The target is a helix-turn-helix transcriptional regulator from Alphaproteobacteria.

Target sequence: MDIRKHVGRNVRRLRLGRRISQEVLALESDIDRTYMSGIERGISNPSVVLLSRLAKVLRVTVADLVTPSAEKEPAPKNLPRGRNVSQRGRKTKSRRK

Starting nanobody, numbered sequentially along its chain: QVQLVESGGGVVQTGDSLMLSCTVSGHTSSIHATGWFRQTPRKQREFVAAILQLTGKTIYGNSVKGRFTVSRDNAKNMVYLRMNSLKPEDTAVYFCAVLTRANRGVDDDKGYGYWGQGTQVTVSS

Predicted structure:
Amino acid sequence: MDIRKHVGRNVRRLRLGRRISQEVLALESDIDRTYMSGIERGISNPSVVLLSRLAKVLRVTVADLVTPSAEKEPAPKNLPRGRNVSQRGRKTKSRRK
Amino acid sequence: QVQLVESGGGVVQTGDSLMLSCTVSGHTSSIHATGWFRQTPRKQREFVAAILQLTGKTIYGNSVKGRFTVSRDNAKNMVYLRMNSLKPEDTAVYFCAVLTRANRGVDDDKGYGYWGQGTQVTVSS
């Protein structure tokens, strides 16, 4: 999908998680308020420098801002898969269910 | 709800340094920056410097950039303006103020909702 949409969703998610208003984020990042709204809606095309300023305010990396939405569906948090091997090796195929 | 008190003004000589302090007390939901402005009798109020609330980023007016430094001590609720290499044209009443409208620039005095009483700085030749 359009990378600008992914950036917009990440910026909005991270901003809301820290309870920062769009206006405050724009002020702290030295970004025009209308352009900030466009970034979050995925219609602006922010430069790498501008992404760096956003990342600093949001306490993340530029990589965090540009990573596709797949991170909204993290691996299941219930159970580390690596630890299942420690249970037992007998009937090993039963583990693959 | 917010009270601001400046201190540290006085009479100094050209080339001297001086540090102003601003005590910021009280509570409001919306302090976005603390700024310094100055006023002379013959000129409009001039933006001097500001420090942003969230990141502590500092912004300076062109006439003071490189000579003045704004800083803060959150534990003491204090904001400071260190003024180096003072010139006679720096003579003014200096005000601290807090930006309450995030949609205004830090250099726009109309965005500042609470102001101190001011402290006089006089720089002699």

Every structure and outcome here is a computed view of the interface, not a laboratory measurement.

Should we expect Q53→K/T55→S to change binding? In the binder's CDR2, Q53 grazes target E28, while T55 hydrogen-bonds to E28 through backbone and side chain and rests against target E28 and V57. The prediction changes for the better, and this variant becomes the reference on which we build. S55 keeps the hydrogen bonds but loses the packing, and K53 still only grazes E28, so the contacts do not explain the gain.

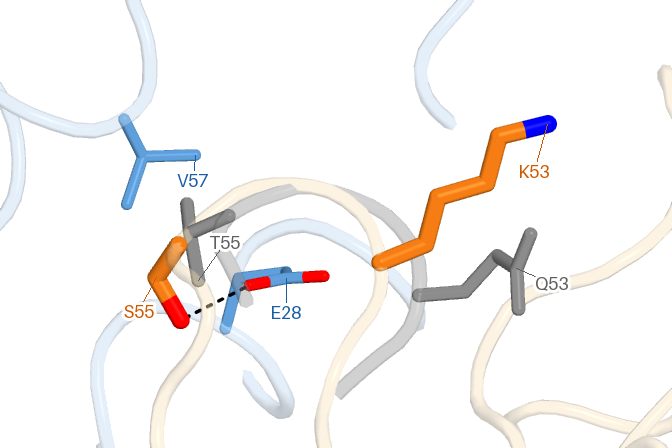
Q53→K/T55→S beside target E28 and V57, with old side chains gray, new ones orange and target residues blue. Throughout, dashed lines are the polar contacts of just the one model drawn; only those that persist from model to model count as bonds in the text.

Does A102→T help or harm, given that this CDR3 alanine sits against target E23 and V24? It harms predicted binding. The variant cannot be placed reliably on the target; perhaps a branched side chain is too bulky so close to the helix.

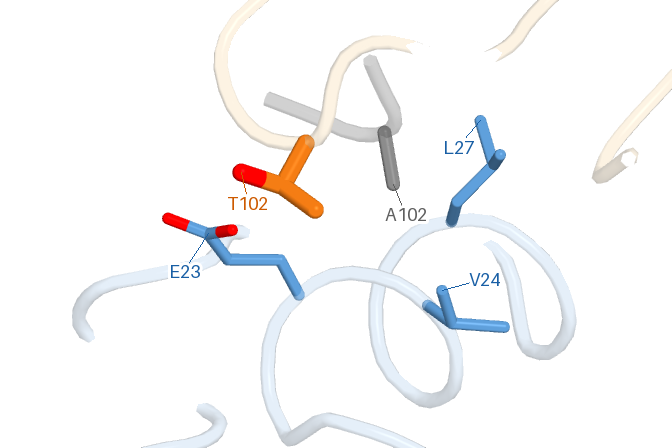
A102→T laid onto the reference pose, near target E23, V24 and L27.

Does L54→V/S55→D enhance binding? Binder L54 lies against target I20, V24 and E28, and both old residues hydrogen-bond to E28. No, predicted binding falls sharply, and no dependable pose emerges. Aspartate may repel E28 and valine may underfill the hydrophobic patch, but we cannot separate the effects.

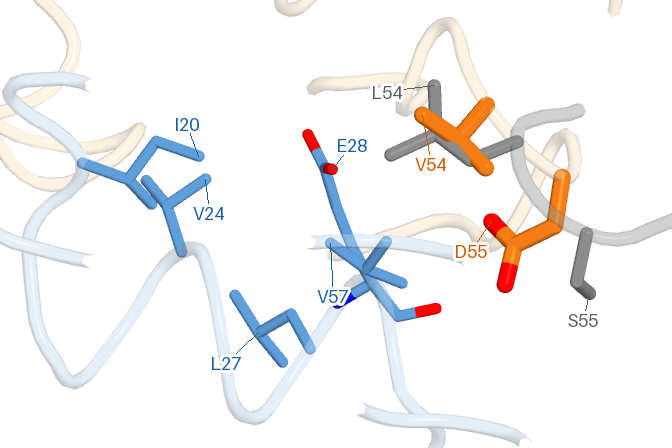
L54→V/S55→D among target I20, V24, L27, E28 and V57.

Is S30→D/K57→R/N103→R likely to keep, gain or lose binding? Binder S30 in CDR1 has no lasting contact, K57 in CDR2 forms a salt bridge with target D30, and N103 in CDR3 brushes target E23 and R33. It is likely to gain, and all three substitutions enter the reference. R57 keeps the bridge, leans on target D30 and hydrogen-bonds to the backbone of target L27. R103 forms a salt bridge with E23 and a backbone hydrogen bond to R33, while the binder's D30 stays unengaged. Arginine's reach plausibly suits this acidic surface, though no single substitution can claim the credit.

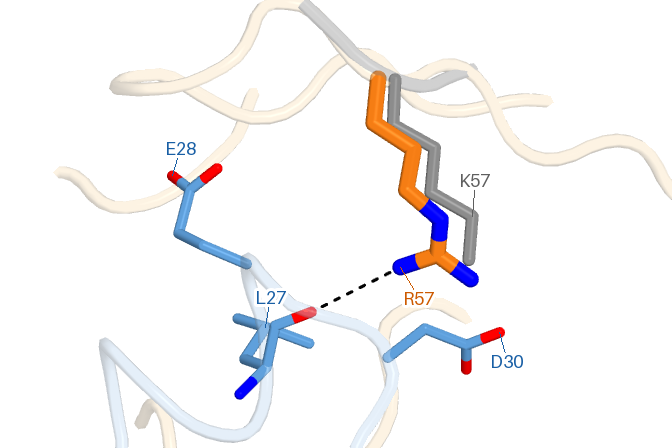
K57→R beside target L27, E28 and D30.

Will I31→V/D107→S leave binding intact, when neither binder residue, in CDR1 and CDR3 respectively, steadily touches the target? Predicted binding improves, and both substitutions are carried forward. The new residues make no steady contact either, so any explanation, such as altered loop shape, is conjecture.

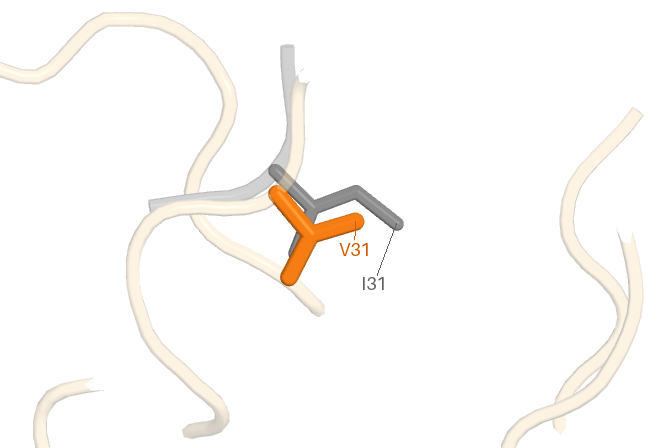
I31→V, with no target residue near enough to draw.

Does R57→K help or harm? The binder's arginine pairs with target D30, rests against it and bonds to the backbone of target L27. Neither, really: the prediction is about the same, and the reference keeps arginine. Lysine retains only the salt bridge, suggesting that the charge matters more than the extra contacts.

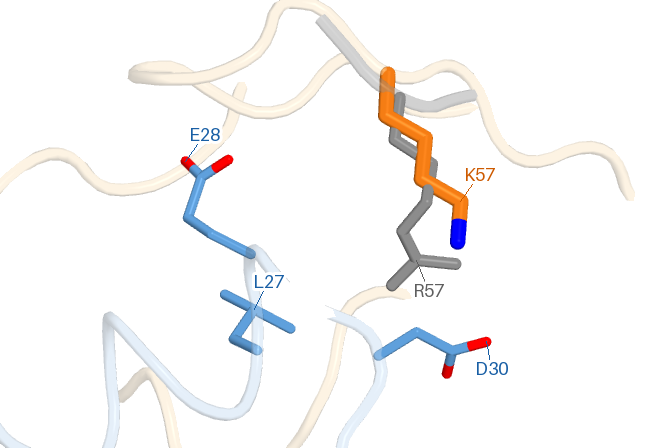
R57→K near target L27, E28 and D30.

Does L52→K/S55→Y strengthen binding? In CDR2, L52 covers target L27 and E28, and S55 hydrogen-bonds to E28. No, modelled binding is far weaker. K52 reaches target D30 and the L27 backbone, and Y55 meets target V57 and R59. However, binder positions 53 and 55 lose their bonds to E28, and binder R57 moves its hydrogen bond from the backbone of L27 to that of E28. The new contacts apparently cannot replace the original network.

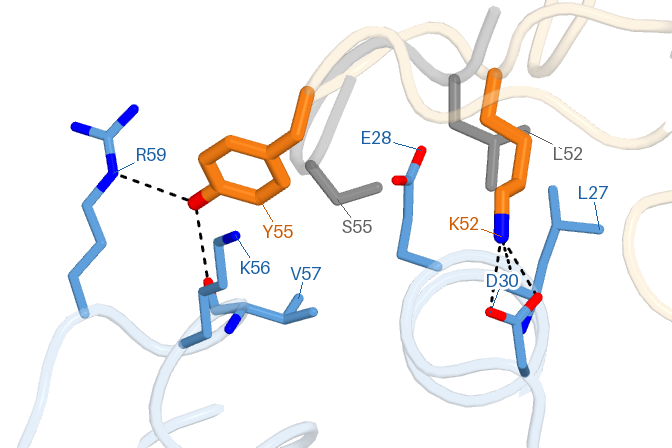
L52→K/S55→Y with target L27, E28, D30, V57 and R59.

Would R57→L/R103→N keep, gain or lose binding? These binder arginines form salt bridges with target D30 and E23 respectively, although R103 also sits near the positive target R33. A large loss is expected. L57 has no stable contact and N103 only skims E23, so the missing charge pairs are a likely cause, in unknown proportions.

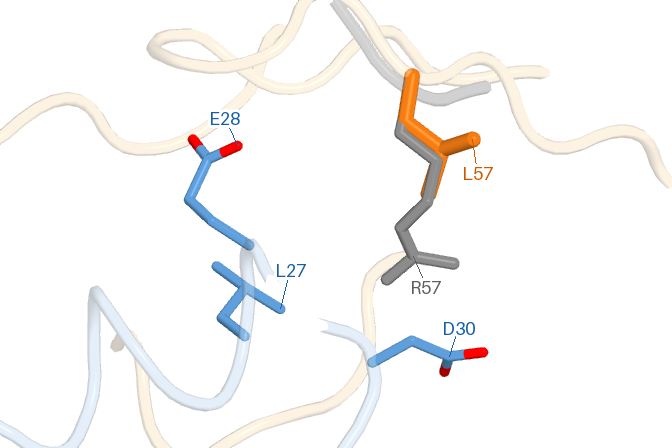
R57→L beside target L27, E28 and D30.

Should we expect A102→H/R103→N to alter binding? Binder A102 nestles against target E23 and V24, and R103 pairs with E23. Yes, the prediction is much worse. The binder shifts, with H102 against target R19 and I20 and N103 out of contact. Binder H32 leaves V24 for the R19 backbone, K53 loses its backbone bond to target E28, and L54 leaves I20. Histidine may simply not fit where alanine does.

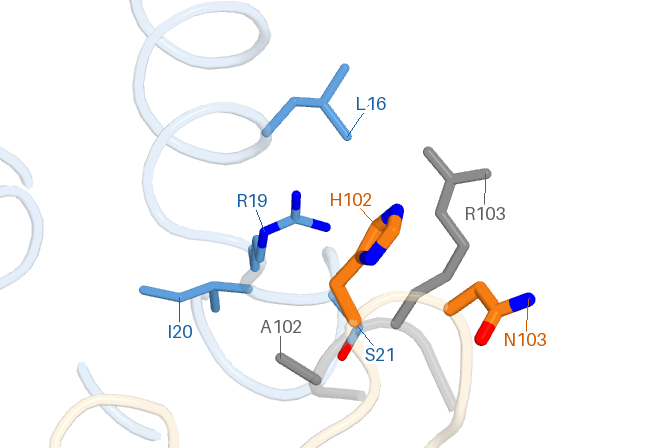
A102→H/R103→N near target L16, R19, I20 and S21, with the old binder laid onto the new pose.

Is L54→F/A102→T a help or a harm? Binder L54 touches target I20, E28 and V57, and A102 touches target E23 and V24. It does great harm to predicted binding. F54 exchanges V57 for V24, while T102 hydrogen-bonds to E23 but loses alanine's packing. Threonine was already unfavorable alone, so phenylalanine's share is unclear.

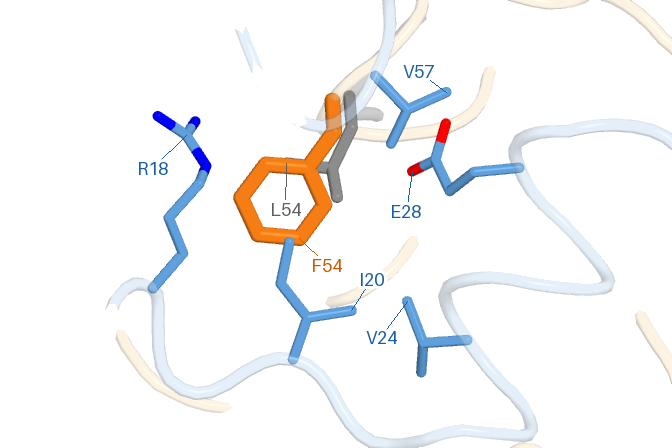
L54→F among target R18, I20, V24, E28 and V57.

Does L52→F/R57→K improve binding? Binder L52 lies over target L27 and E28, with R57 engaging target D30 and L27. No, computed binding drops steeply, with no trustworthy placement. Since R57→K alone changes little, suspicion falls on phenylalanine, whose ring may be too large here.

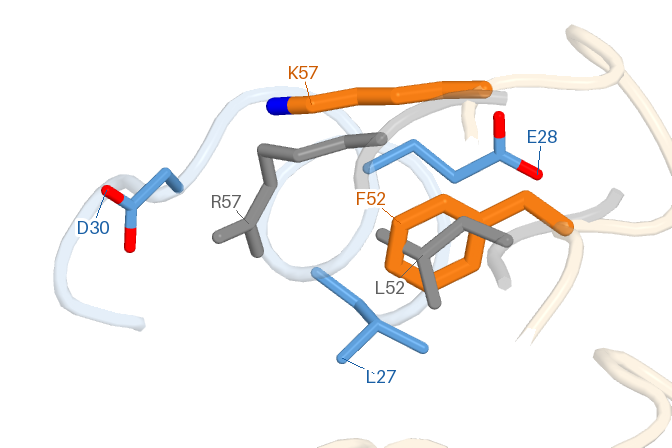
L52→F/R57→K near target L27, E28 and D30.

Is H32→I/R104→L expected to keep, gain or lose binding? H32 in CDR1 rests on target V24, while R104 in CDR3 has no regular partner. It is likely to lose binding. I32 still meets V24 and L104 stays unengaged, but the backbone bond from binder K53 to target E28 disappears. One substitution or both may disturb CDR2 indirectly.

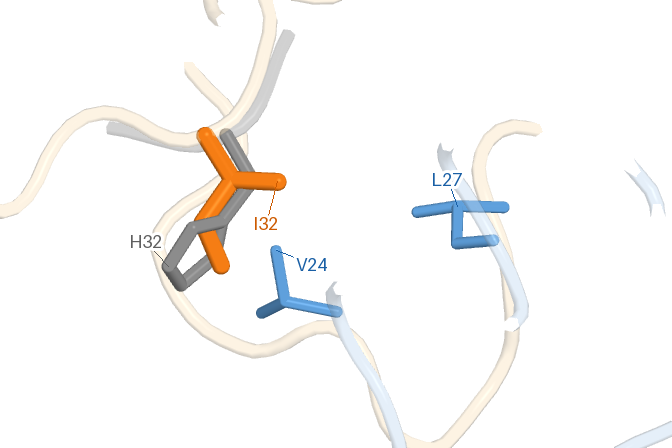
H32→I beside target V24 and L27.

Will L54→E/A102→L preserve binding or change it? Binder L54 contacts target I20, E28 and V57, and A102 contacts target E23 and V24. Predicted binding changes greatly for the worse. E54 gains a salt bridge to target R18 but abandons I20 and V57, while L102 keeps alanine's partners. Lost hydrophobic contact and an acid beside E28 could explain this, as could leucine's bulk.

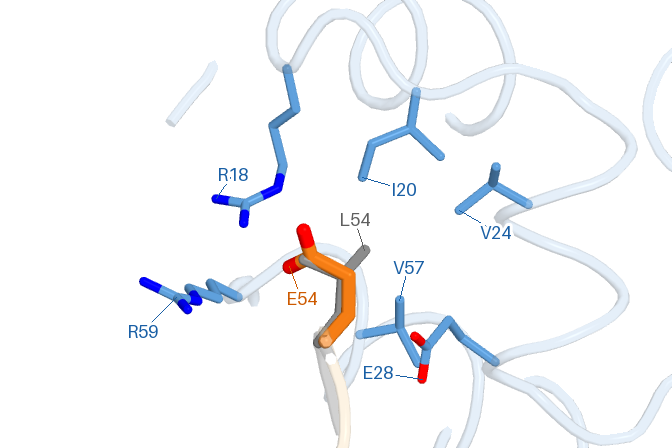
L54→E with target R18, I20, E28 and V57.

Does R57→K/A102→Y help or hurt? Binder R57 pairs with target D30, and A102 fits against target E23 and V24. It hurts badly in the prediction. K57 keeps the salt bridge, but the binder moves, and Y102 settles against target L16, R19 and I20, bonding backbone to backbone with S21. Binder H32, K53 and L54 lose their holds on V24, E28 and I20 respectively. As with histidine, a ring at 102 seems to displace the binder.

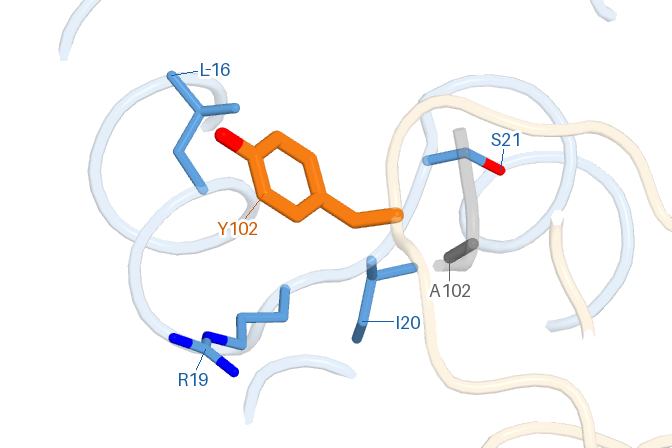
A102→Y near target L16, R19, I20 and S21, with the old binder laid onto the new pose.

Does L52→I/L54→G enhance binding? Between them, these binder leucines cover target I20, L27, E28 and V57. No, expected binding is greatly reduced, and the pose is too uncertain to read. Glycine removes a hydrophobic side chain and isoleucine branches closer to the backbone; either might unsettle CDR2.

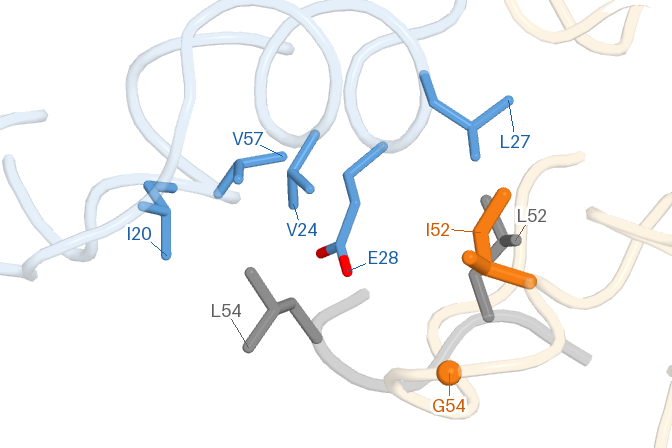
L52→I/L54→G among target I20, V24, L27, E28 and V57.

Would binding hold, rise or fall with R57→K/R103→P/G105→T? The binder arginines pair with target D30 and E23, and G105 in CDR3 lightly touches target L27. It is predicted to fall. K57 keeps the salt bridge and hydrogen bond, but the pose shifts: P103 meets target L16 and S21, T105 brushes E23, and binder A102 leaves target V24. With lysine tolerated alone, a reshaped CDR3 is the likelier cause.

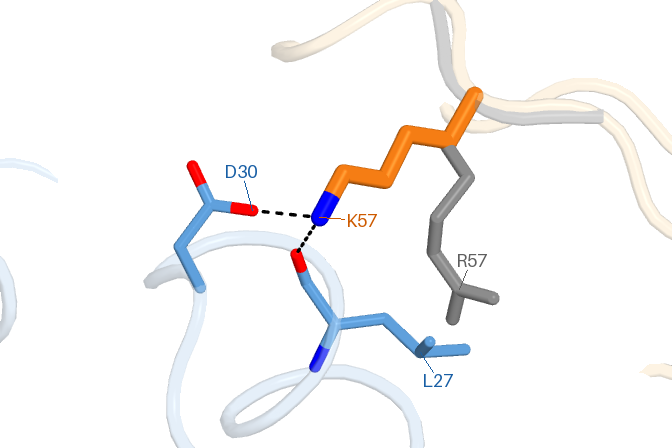
R57→K near target L27 and D30, with the old binder laid onto the new pose.

Should S55→T make a difference, given that the binder's serine hydrogen-bonds to target E28 through backbone and side chain? Yes, predicted binding improves, and this variant becomes the reference. Threonine keeps those bonds and regains contact with target V57, probably through its methyl group. This hints that the first variant's gain came from Q53→K, although the surrounding sequence has since changed.

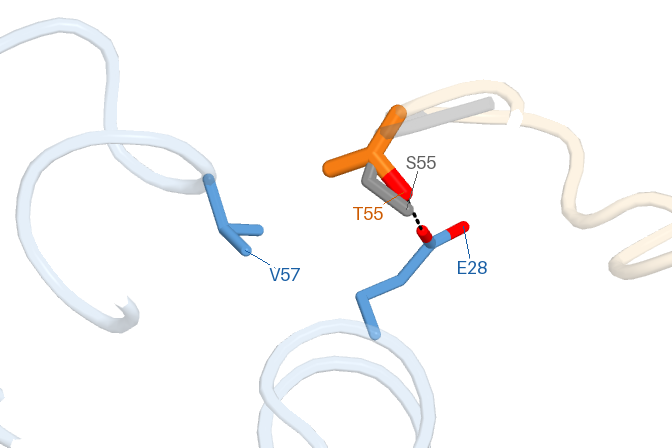
S55→T beside target E28 and V57.

Does L99→E/R103→Y help or harm? In CDR3, L99 just reaches target L27, and R103 now lies against target R33 despite their like charges. It severely harms modelled binding. No reliable pose is found, so the contacts cannot tell us which substitution is responsible.

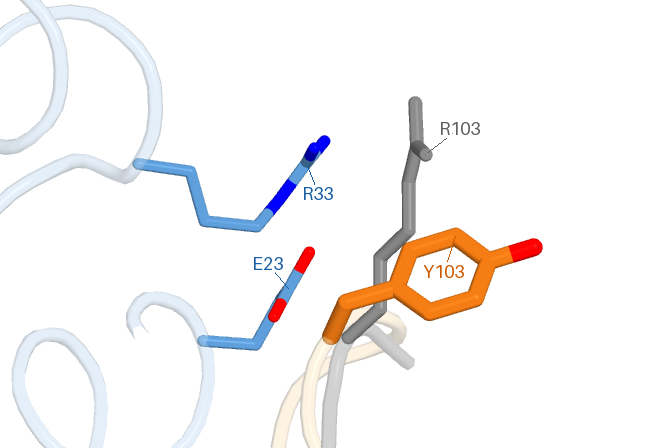
R103→Y laid onto the reference pose, near target E23 and R33.

Does L99→E alone strengthen binding, when the binder's leucine only grazes target L27? No, predicted binding is far weaker. E99 still grazes L27, but the binder shifts and its A102 loses target V24. Leucine may support the loop's shape, or a charge may be unwelcome beside L27. This substitution could by itself account for the previous result.

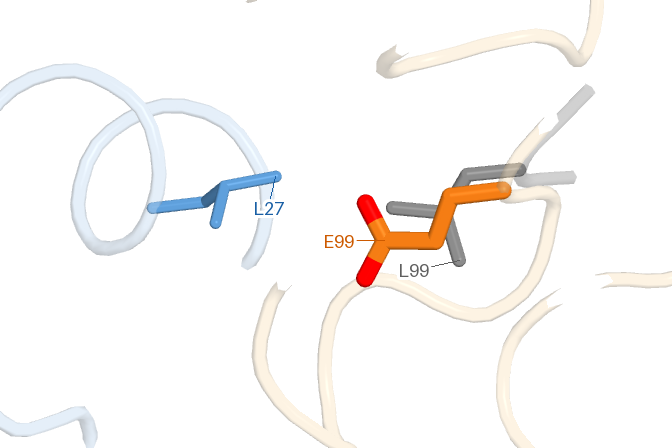
L99→E beside target L27.

The best design is therefore the S55→T variant, which differs from the start by S30→D/I31→V/Q53→K/K57→R/N103→R/D107→S. Its predicted binding is far better than the starting nanobody's, with moderate confidence in the interface.

Final sequence: QVQLVESGGGVVQTGDSLMLSCTVSGHTSDVHATGWFRQTPRKQREFVAAILKLTGRTIYGNSVKGRFTVSRDNAKNMVYLRMNSLKPEDTAVYFCAVLTRARRGVSDDKGYGYWGQGTQVTVSS

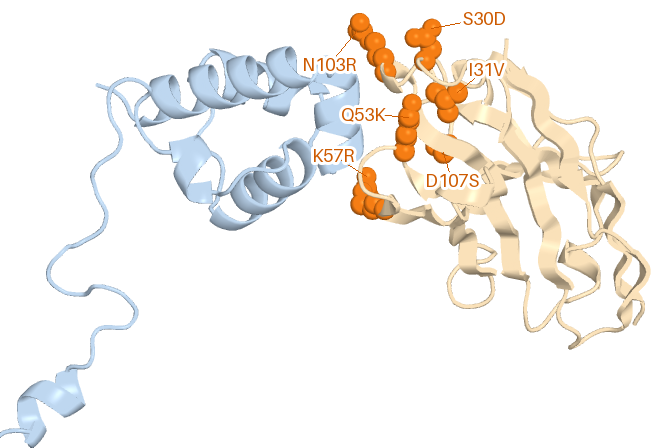
The whole final complex, with the target pale blue, the binder pale orange and side chains that differ from the start as orange spheres.

So what does this target want from a binder? The predictions favor a CDR2 that holds target E28 through the backbones of positions 53 to 55 and a small hydroxyl side chain at 55, preferably threonine, which also reaches target V57. They favor leucines at binder 52 and 54, against target L27 and I20, and arginine or lysine at binder 57, facing target D30.

Around that core, they favor binder H32 against target V24, a small alanine at 102 against target E23 and V24, and leucine over glutamate at 99. Arginine at binder 103 accompanies the better designs, though its salt bridge to E23 is absent from the final model. They disfavor larger residues at 102, and variants that replace the CDR2 leucines or put acids beside E28. New contacts that come at the cost of the E28 bonds consistently go with weaker predicted binding.